Side-chain swaps in an antibody Fv against intraflagellar transport protein 122 homolog

The target was intraflagellar transport protein 122 homolog from Dreissena polymorpha: MLLCFAVWKCAVSPTGDRLYITDNWHDKLLTLAREGTLLATYTDPALWRPVGLHVTPAGQVLVCGAWSDTVLQVGWKGKSKLATLATREDGVSDPESVYYSSTTSSIIVGQRWDNNILVYRVE

The starting Fv, with its heavy and light chains each numbered sequentially: VH: QVQLVQSGAEVKKPGSSVKVSCKASGGSFDDDAFHWVRQAPGQGLEWIGRIEPEIVKTNYNQKFKGRATITADKSTSTAYMELSSLRSEDTAVYYCARLYTVKGHRRFYWGQGTLVTVSS VL: QIQLTQSPSSLSASVGDRVTITCSASSSSPIFYWYQQKPGKAPKAWIYWATNLESGVPSRFSGSGSGTDYTLTISSLQPEDFATYYCQQSYSYGDTFGGGTKVEIK

Folding the sequences together gives this model.
């Protein structure tokens, strides 16, 4: 079952069998089956006001904490954090969008208050 | 320039309620969070709860859940904290603090405090 | 809810001493603050995001740490530095304050 929320982002797994939804009202990342069954709920103290959401070609989930100034990598099951990819110390401020470029092996972050994009090389 | 002005001191009887206001000026009200913190005489700082006015989202310290109610009025740029079923242990200075973004950093600005005395 | 253990709860030091205050969190969060409070006054924002001094804070103050362990250091204690210092962590479902460290003149 899909939830209709005006402020939420949604992304689909590479195989189309899972949906990922940011719930910035409850500070959650939700993982749903294609038919809408809730498979997992992820919370983290460093995931405050989750907004930006991107699923990599490998099926990894990138999510922004807009108010925690974080970009997190969550596993494809939506249950555990694999990494903290960028923080305030890396220049992140109010991130609202995230994208992984396989061509450059880089994470691209869009910020609410800045017209410049941030580019982080993943190794 | 961000400024927070709180309502005046109050004396209350046990079992009553108190509602403290915090009026913000400067900065955007919709993009901020208001925190409520209290300090009993000779004690440390104790977080009560917060409101994120843009999405009307509240979080409470479990200790105060059921007694504390935090609200905001966007038209007057004012946050409120109401504490019910007052006891003598609730005698404290009550602070509002506004989480606000300056040059990409989320910082706190504090109100002057409101003394609430609960005595029979 | 994240718990903050601040240490020591009090200390006595002389003018010119190096003072270190620690704050240990039960869970990691990137948002960490320090406050200075003098008796009868509201807390003053002192250090934001673990390491950044607020405007007007003397350079003898510094903050460090990441993850769960944070420190506030005064390189050469001055008479105006006698106060209680609090750490705070903000996170997605709440805020937590440390118990405070009272810094007293010897």
């Amino acid at each position: 079952m899909l939830l209709c929320f005006a402020v939420w982002k949604c992304a689909v797994s590479p195989t189309g069998d899972r949906l990922y939804i940011t719930d910035n009202w409850h500070d959650k990342l939700l993982t749903l089956a294609r038919e809408g069954t809730l498979l997992a709920t992820y919370t983290d103290p460093a995931l405050w006001r989750p907004v930006g959401l991107h699923v990599t070609p490998a099926g990894q989930v990138l999510v922004c904490g807009a108010w925690s100034d974080t970009v997190l990598q969550v596993g494809w099951k939506g249950k555990s954090k694999l990494a903290t990819l960028a923080t305030r110390e890396d220049g992140v401020s109010d991130p609202e969008s995230v994208y992984y470029s396989s061509t450059t092996s880089s994470i691209i972050v869009g910020q609410r208050w800045d017209n410049n994009i941030l580019v982080y090389r993943v190794e | 320039q961000v400024q927070l002005v709180q309502s005046g001191a109050e004396v209350k009887k046990p079992g009553s309620s108190v509602k403290v206001s915090c009026k913000a000026s400067g900065g955007s009200f919709d993009d901020d969070a208001f925190h409520w913190v209290r300090q009993a005489p000779g004690q440390g700082l104790e977080w009560i709860g917060r409101i994120e006015p843009e999405i009307v989202k509240t979080n409470y310290n479990q200790k105060f859940k059921g007694r504390a109610t935090i609200t905001a009025d966007k038209s007057t740029s004012t946050a409120y904290m109401e504490l019910s079923s007052l006891r003598s242990e609730d005698t404290a200075v009550y602070y509002c603090a506004r989480l606000y973004t300056v040059k990409g950093h989320r910082r706190f600005y504090w109100g002057q405090g409101t003394l609430v005395t609960v005595s029979s | 809810q994240i718990q903050l253990t601040q240490s020591p709860s009090s200390l006595s030091a002389s003018v010119g001493d190096r003072v270190t205050i620690t704050c240990s969190a039960s869970s990691s969060s990137p948002i960490f603050y320090w406050y200075q409070q003098k008796p009868g006054k509201a807390p003053k924002a002192w250090i934001y995001w673990a390491t950044n001094l607020e405007s007007g804070v003397p350079s003898r103050f510094s903050g460090s740490g990441s993850g769960t362990d944070y420190t506030l250091t005064i390189s050469s204690l001055q008479p105006e530095d006698f106060a209680t210092y609090y750490c705070q962590q903000s996170y997605s479902y709440g805020d937590t304050f440390g118990g405070g460290t009272k810094v007293e003149i010897k």

All structures and effects described here were predicted by computation, and none was measured in the laboratory.

1. The first variant combined R to G at heavy position 106 with Y to P at light position 93, and was predicted to bind far worse than the starting Fv. Heavy R106, in CDR-H3, had rested against target W67 and formed a salt bridge with target D94, while light Y93, in CDR-L3, had touched target P45. The variant could not be placed reliably on the target, and neither swap could be blamed alone. The starting Fv remained the working design.

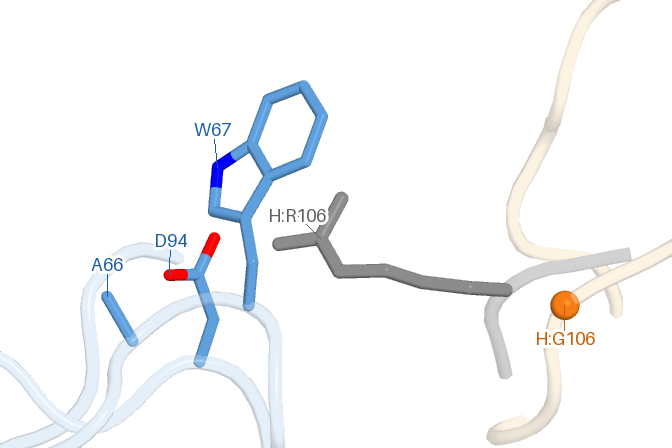
R to G at heavy position 106, overlaid on the earlier pose, with the old side chain in gray, the new residue in orange and target A66, W67 and D94 in blue. Only one of the repeated predictions is pictured each time, with dashes for its possible hydrogen bonds; the text counts only contacts that most of the models share.

2. Two swaps in CDR-H2, R to K at heavy position 50 and V to T at heavy position 56, had a strongly negative predicted effect. Heavy R50 had lain against target W48, whereas heavy V56 had only grazed target W25. Although one swap preserved charge and the other approximate shape, no dependable model of the complex emerged.

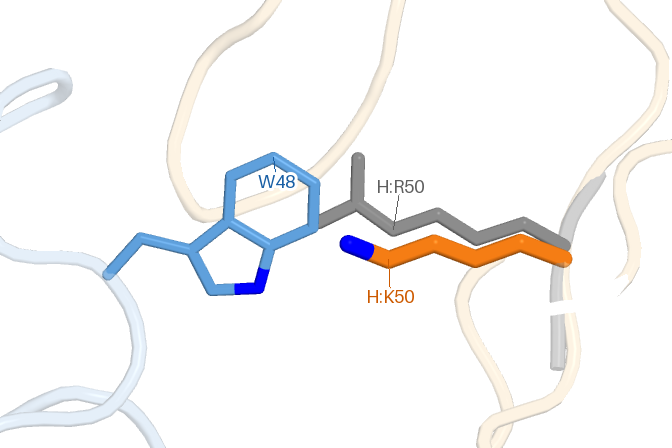
R to K at heavy position 50, superimposed on the earlier pose beside target W48.

3. Swapping S to R at light position 92 was predicted to be highly damaging. This CDR-L3 serine had nestled among target D27, P45 and W48, with hydrogen bonds to the backbone of target D44 and P45. The variant had no credible binding mode, probably because so enclosed a site could not accommodate arginine, even with an aspartate nearby.

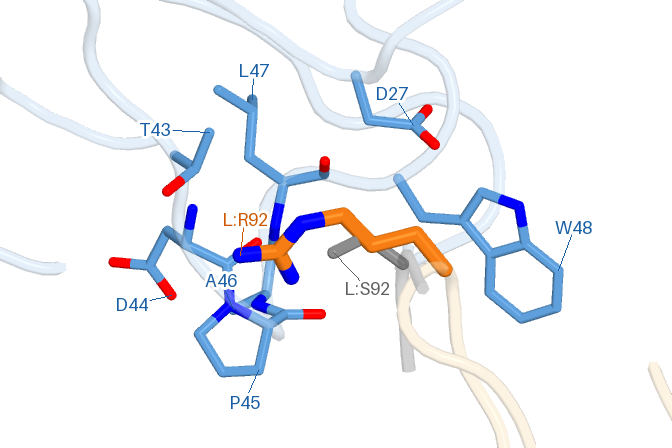
S to R at light position 92, set on the earlier pose among target D27, D44, P45 and W48.

4. A single swap, R to Y at heavy position 106, was expected to reduce affinity greatly. Tyrosine could in principle have stacked on target W67, but it had no positive charge to replace the salt bridge with target D94. The placement of the Fv became uncertain, suggesting that an aromatic surface was no substitute for the guanidinium group.

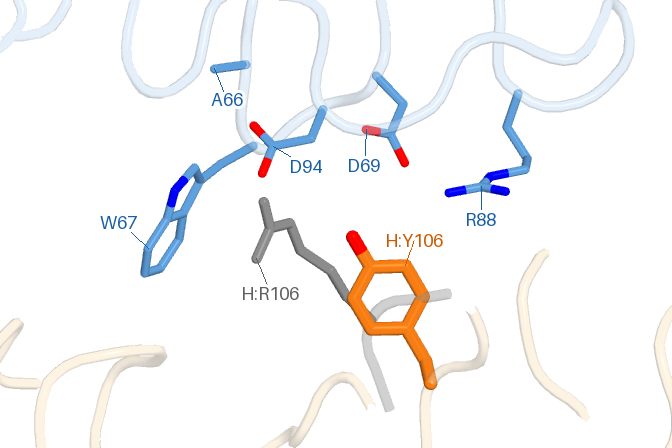
R to Y at heavy position 106, overlaid on the earlier pose near target W67, D69, R88 and D94.

5. With K to I at heavy position 57, the Fv was predicted to bind much worse. The CDR-H2 lysine had lain along target W25 and paired with target D27. Isoleucine kept hydrocarbon surface but gave up both reach and charge, a plausible reason why no well-defined complex was obtained.

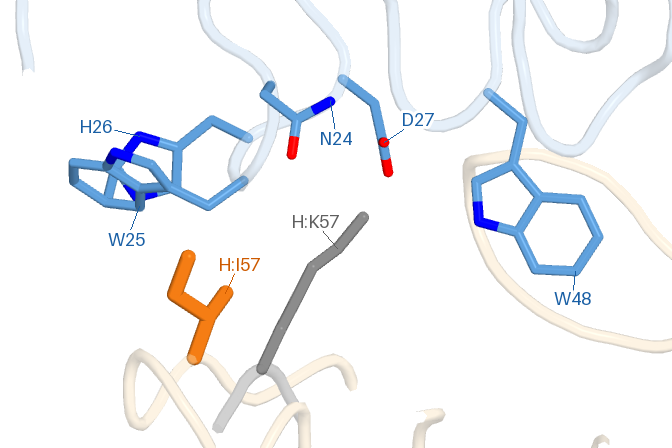
K to I at heavy position 57, with target N24, W25, D27 and W48.

6. The predicted effect of D to T at heavy position 31 together with R to S at heavy position 106 was strongly negative. Heavy D31, in CDR-H1, had paired with target R112 and touched target W113, and heavy R106 had engaged target W67 and D94. Each swap removed a charged partner, but the variant gave no trustworthy pose and their shares in the loss could not be separated.

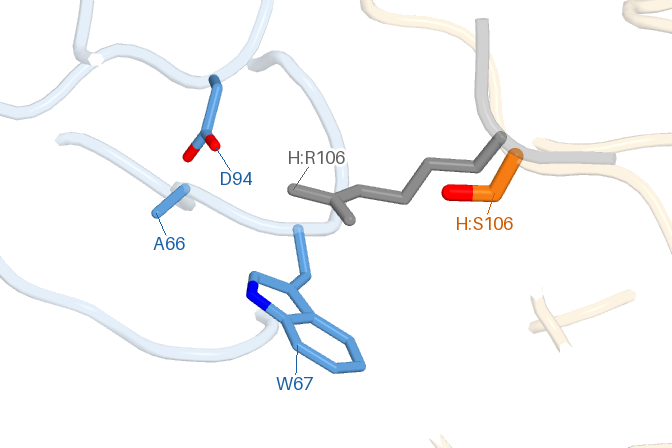
R to S at heavy position 106, placed on the earlier pose by target A66, W67 and D94.

7. Changing T to R at heavy position 101 was predicted to be advantageous. The CDR-H3 threonine had made no consistent contact, whereas the longer arginine reached target D94 and formed a salt bridge. That gain apparently outweighed the loss of contacts from heavy L99 to target W67 and from heavy G104 and H105 to target R88. This variant became the working design.

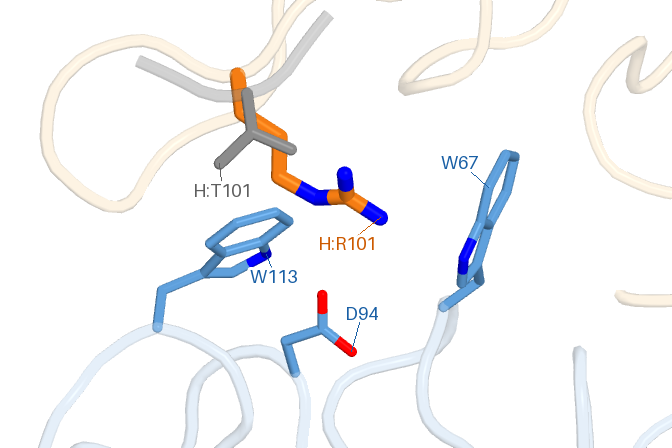
T to R at heavy position 101, with target W67, D94 and W113.

8. The swap of R to V at heavy position 106 was predicted to be severely damaging. In the new working design, heavy R106 still leaned on target W67 but paired with target D69. Short, neutral valine left the binding mode unresolved, which implied that the arginine at heavy position 101 had not made this one redundant.

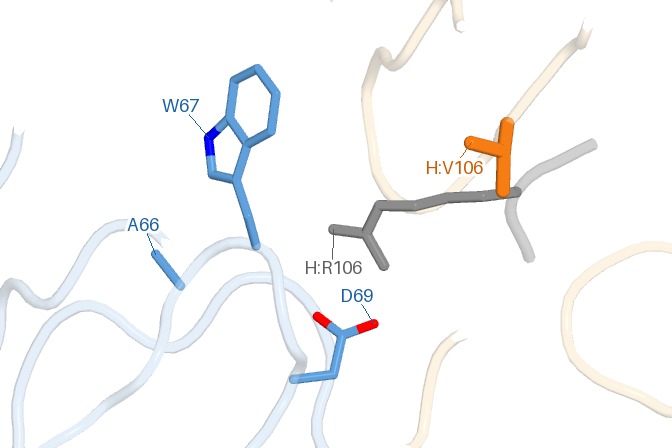
R to V at heavy position 106, beside target A66, W67 and D69.

9. A variant carrying R to M at heavy position 50 and K to Y at heavy position 57 was predicted to bind far worse. Heavy R50 had contacted target W48. Heavy K57 had touched target W25, paired with target D27 and hydrogen-bonded to the backbone of target N24, although it lay near the like charge of target R49. Any relief of that repulsion seemed insufficient to offset the combined losses, and no reliable pose was found.

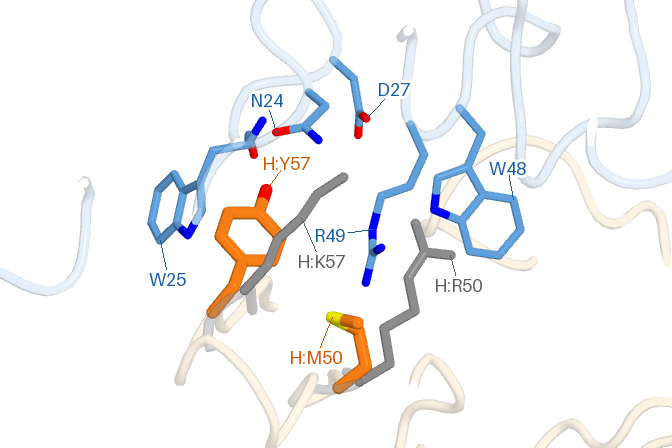
K to Y at heavy position 57 and R to M at heavy position 50, overlaid on the earlier pose with target N24, W25, D27, W48 and R49.

10. Pairing A to E at heavy position 33 with R to N at heavy position 101 was expected to reduce affinity sharply. Heavy A33, in CDR-H1, had sat at the edge of target W67, and heavy R101 had paired with target D94. Crowding a carboxylate against the indole, removing the salt bridge, or both might have been responsible; the modelled complex was too uncertain to tell.

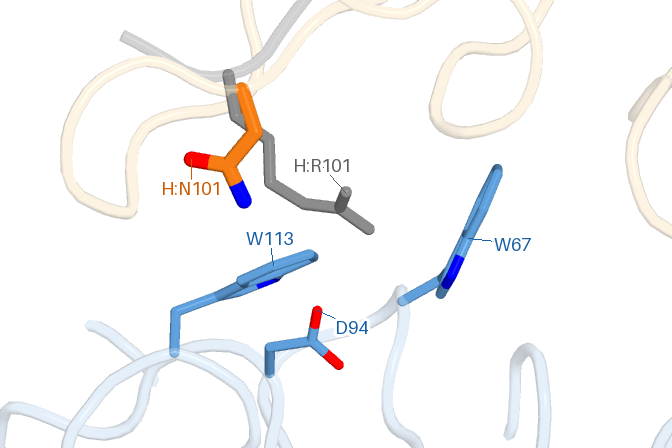
R to N at heavy position 101, superimposed on the earlier pose near target W67, D94 and W113.

11. For E to W at heavy position 52, the predicted effect was large and negative. This CDR-H2 glutamate had hydrogen-bonded to target W48, formed a salt bridge with target R49 and rested on target W67. Tryptophan added bulk while removing the carboxylate, either of which could explain why the Fv found no settled position.

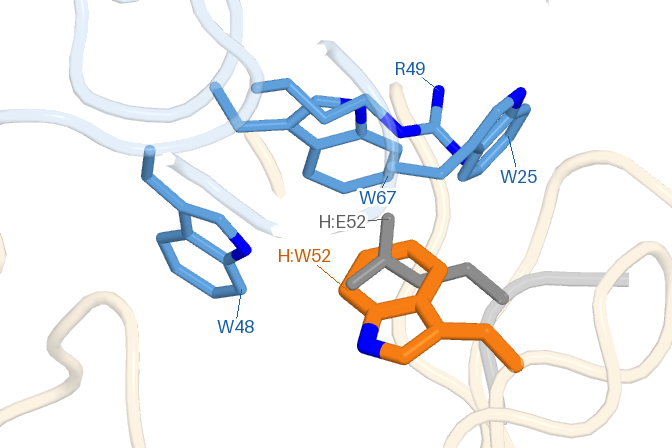
E to W at heavy position 52, among target W25, W48, R49 and W67.

12. Together, R to Y at heavy position 50 and Y to G at light position 93 were predicted to be very damaging. The original residues had lain against target W48 and P45, respectively, and no new contacts could be assigned with confidence. Every variant so far that altered heavy R50 had fared badly, but each had also carried a second swap.

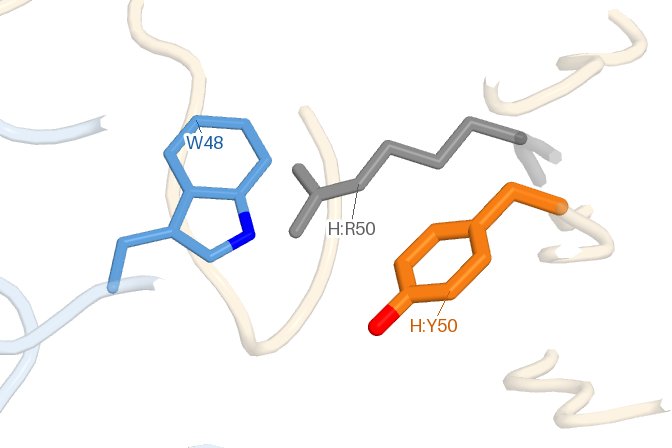
R to Y at heavy position 50, next to target W48.

13. Swapping D to Y at heavy position 31 was expected to enhance affinity greatly. By this stage the aspartate no longer paired with target R112 and touched only target W113. Tyrosine lay against both, and its ring probably suited their flat guanidinium and indole groups. Hydrogen bonds also appeared from heavy R101 to target S93 and from heavy H105 and the heavy G104 backbone to target R88, while light P30 lost touch with target S68. The swap joined heavy R101 in the working design.

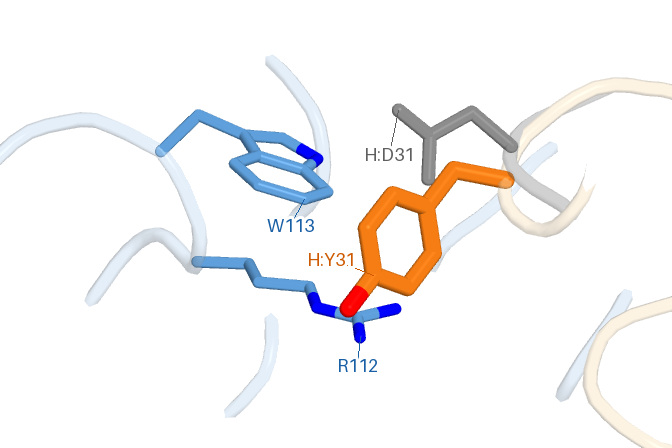
D to Y at heavy position 31, with target R112 and W113.

14. The variant with S to A at light position 92 and Y to G at light position 93 was predicted to bind better. Alanine kept the fit against target D27, P45 and W48 and the main-chain hydrogen bond with target P45, losing the bond to target D44. Light Y93 had by then no lasting contact, and glycine merely brushed target D27. The contacts did not explain the gain, and neither swap could be credited alone. Both were carried into the working design.

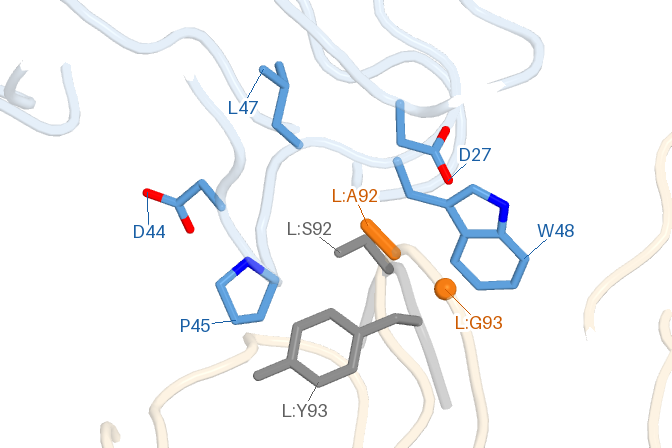
S to A at light position 92 and Y to G at light position 93, near target D27, D44, P45 and W48.

15. A change of R to S at heavy position 101 had a strongly negative predicted effect. The arginine had by now been hydrogen-bonding to target S93 and lying on target W113, whereas serine scarcely reached target W67 and W113. Heavy G104 and H105 lost hydrogen bonds to target S93 and R88, respectively, and new contacts from heavy Y31 to target W67 and D94 did not compensate. The long side chain may therefore have helped to hold CDR-H3 in place.

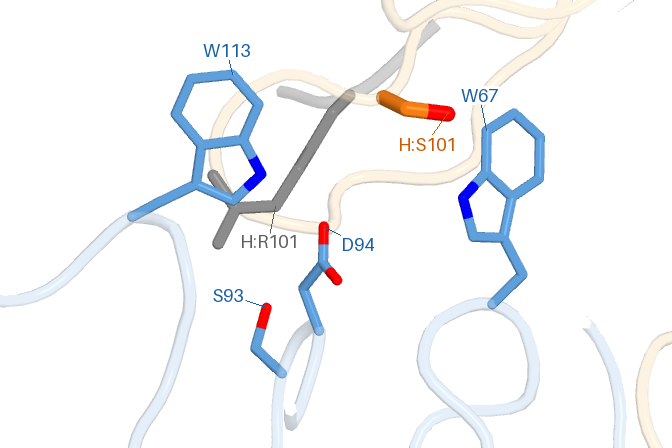
R to S at heavy position 101, with target W67, S93, D94 and W113.

16. The swap of E to F at heavy position 52 was expected to reduce affinity by a wide margin. Phenylalanine fitted against target W48, R49 and W67, but the hydrogen bond to W48 and the salt bridge with R49 were gone. Neighbouring contacts also shifted, with heavy R50 losing its hold on target W48. Taken with the tryptophan variant, this suggested that aromatic packing could not replace the polar bonds of the carboxylate.

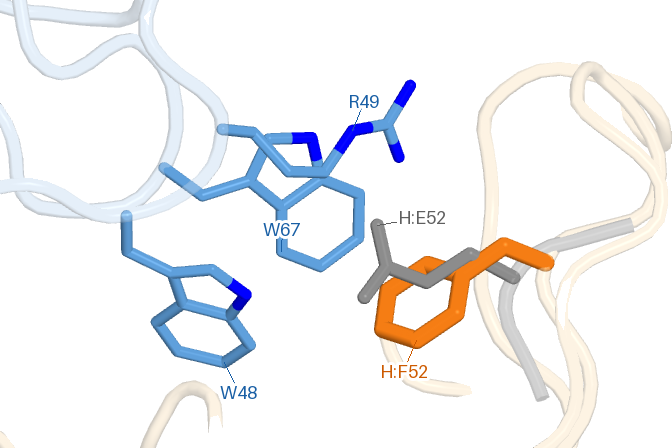
E to F at heavy position 52, beside target W48, R49 and W67.

17. On its own, R to K at heavy position 50 was predicted to be highly damaging. Arginine had rested on target W48, which lysine only skimmed. Heavy E52 also ceased to pack against that tryptophan, heavy G104 lost its bond to target S93, and heavy R101 left target W113 and paired with target D69. Since charge was conserved, the likely requirement was arginine's reach or its planar guanidinium group.

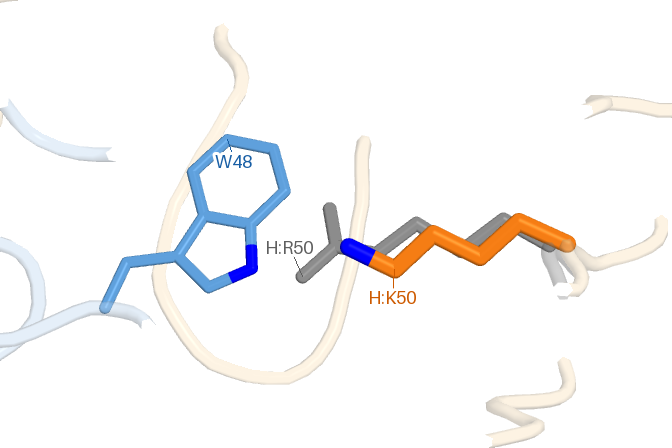
R to K at heavy position 50, with target W48.

The best design overall carried heavy Y31 and R101 with light A92 and G93, and was predicted to bind far better than the starting Fv, with a confidently modelled interface: VH: QVQLVQSGAEVKKPGSSVKVSCKASGGSFDYDAFHWVRQAPGQGLEWIGRIEPEIVKTNYNQKFKGRATITADKSTSTAYMELSSLRSEDTAVYYCARLYRVKGHRRFYWGQGTLVTVSS VL: QIQLTQSPSSLSASVGDRVTITCSASSSSPIFYWYQQKPGKAPKAWIYWATNLESGVPSRFSGSGSGTDYTLTISSLQPEDFATYYCQQSYAGGDTFGGGTKVEIK

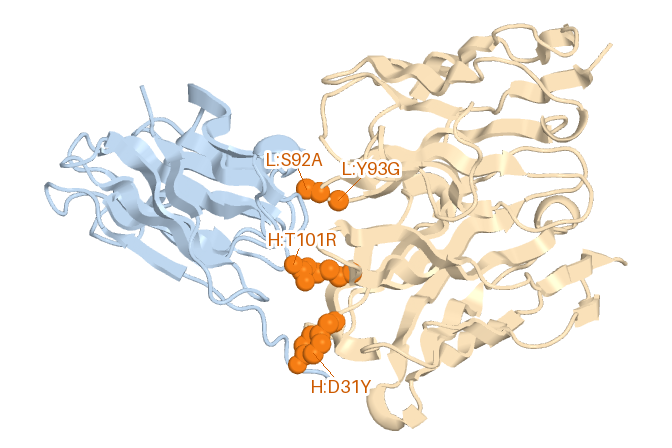
The whole final complex, with the target in pale blue, the Fv in pale orange and the side chains that differ from the start as orange spheres.

The predictions favored a binder that covered target W25, W48, W67 and W113 while satisfying the charged and polar residues beside them. In CDR-H2, this meant arginine at heavy position 50 against target W48, glutamate at heavy position 52 for target W48 and R49, and lysine at heavy position 57 for target W25 and D27. In CDR-H3, it meant arginines at heavy positions 101 and 106, long enough to lie on target W113 and W67 and still reach target S93 and D94. Tyrosine was preferred to aspartate at heavy position 31, facing target R112 and W113.

On the light chain, the predictions favored a small residue at position 92, with its backbone bonded to target P45; alanine did best, though only tried alongside glycine at position 93. The swaps to avoid were those that put bulk at light position 92, an aromatic ring at heavy position 52, a neutral side chain at heavy positions 57, 101 or 106, or even so close a substitute as lysine at heavy position 50.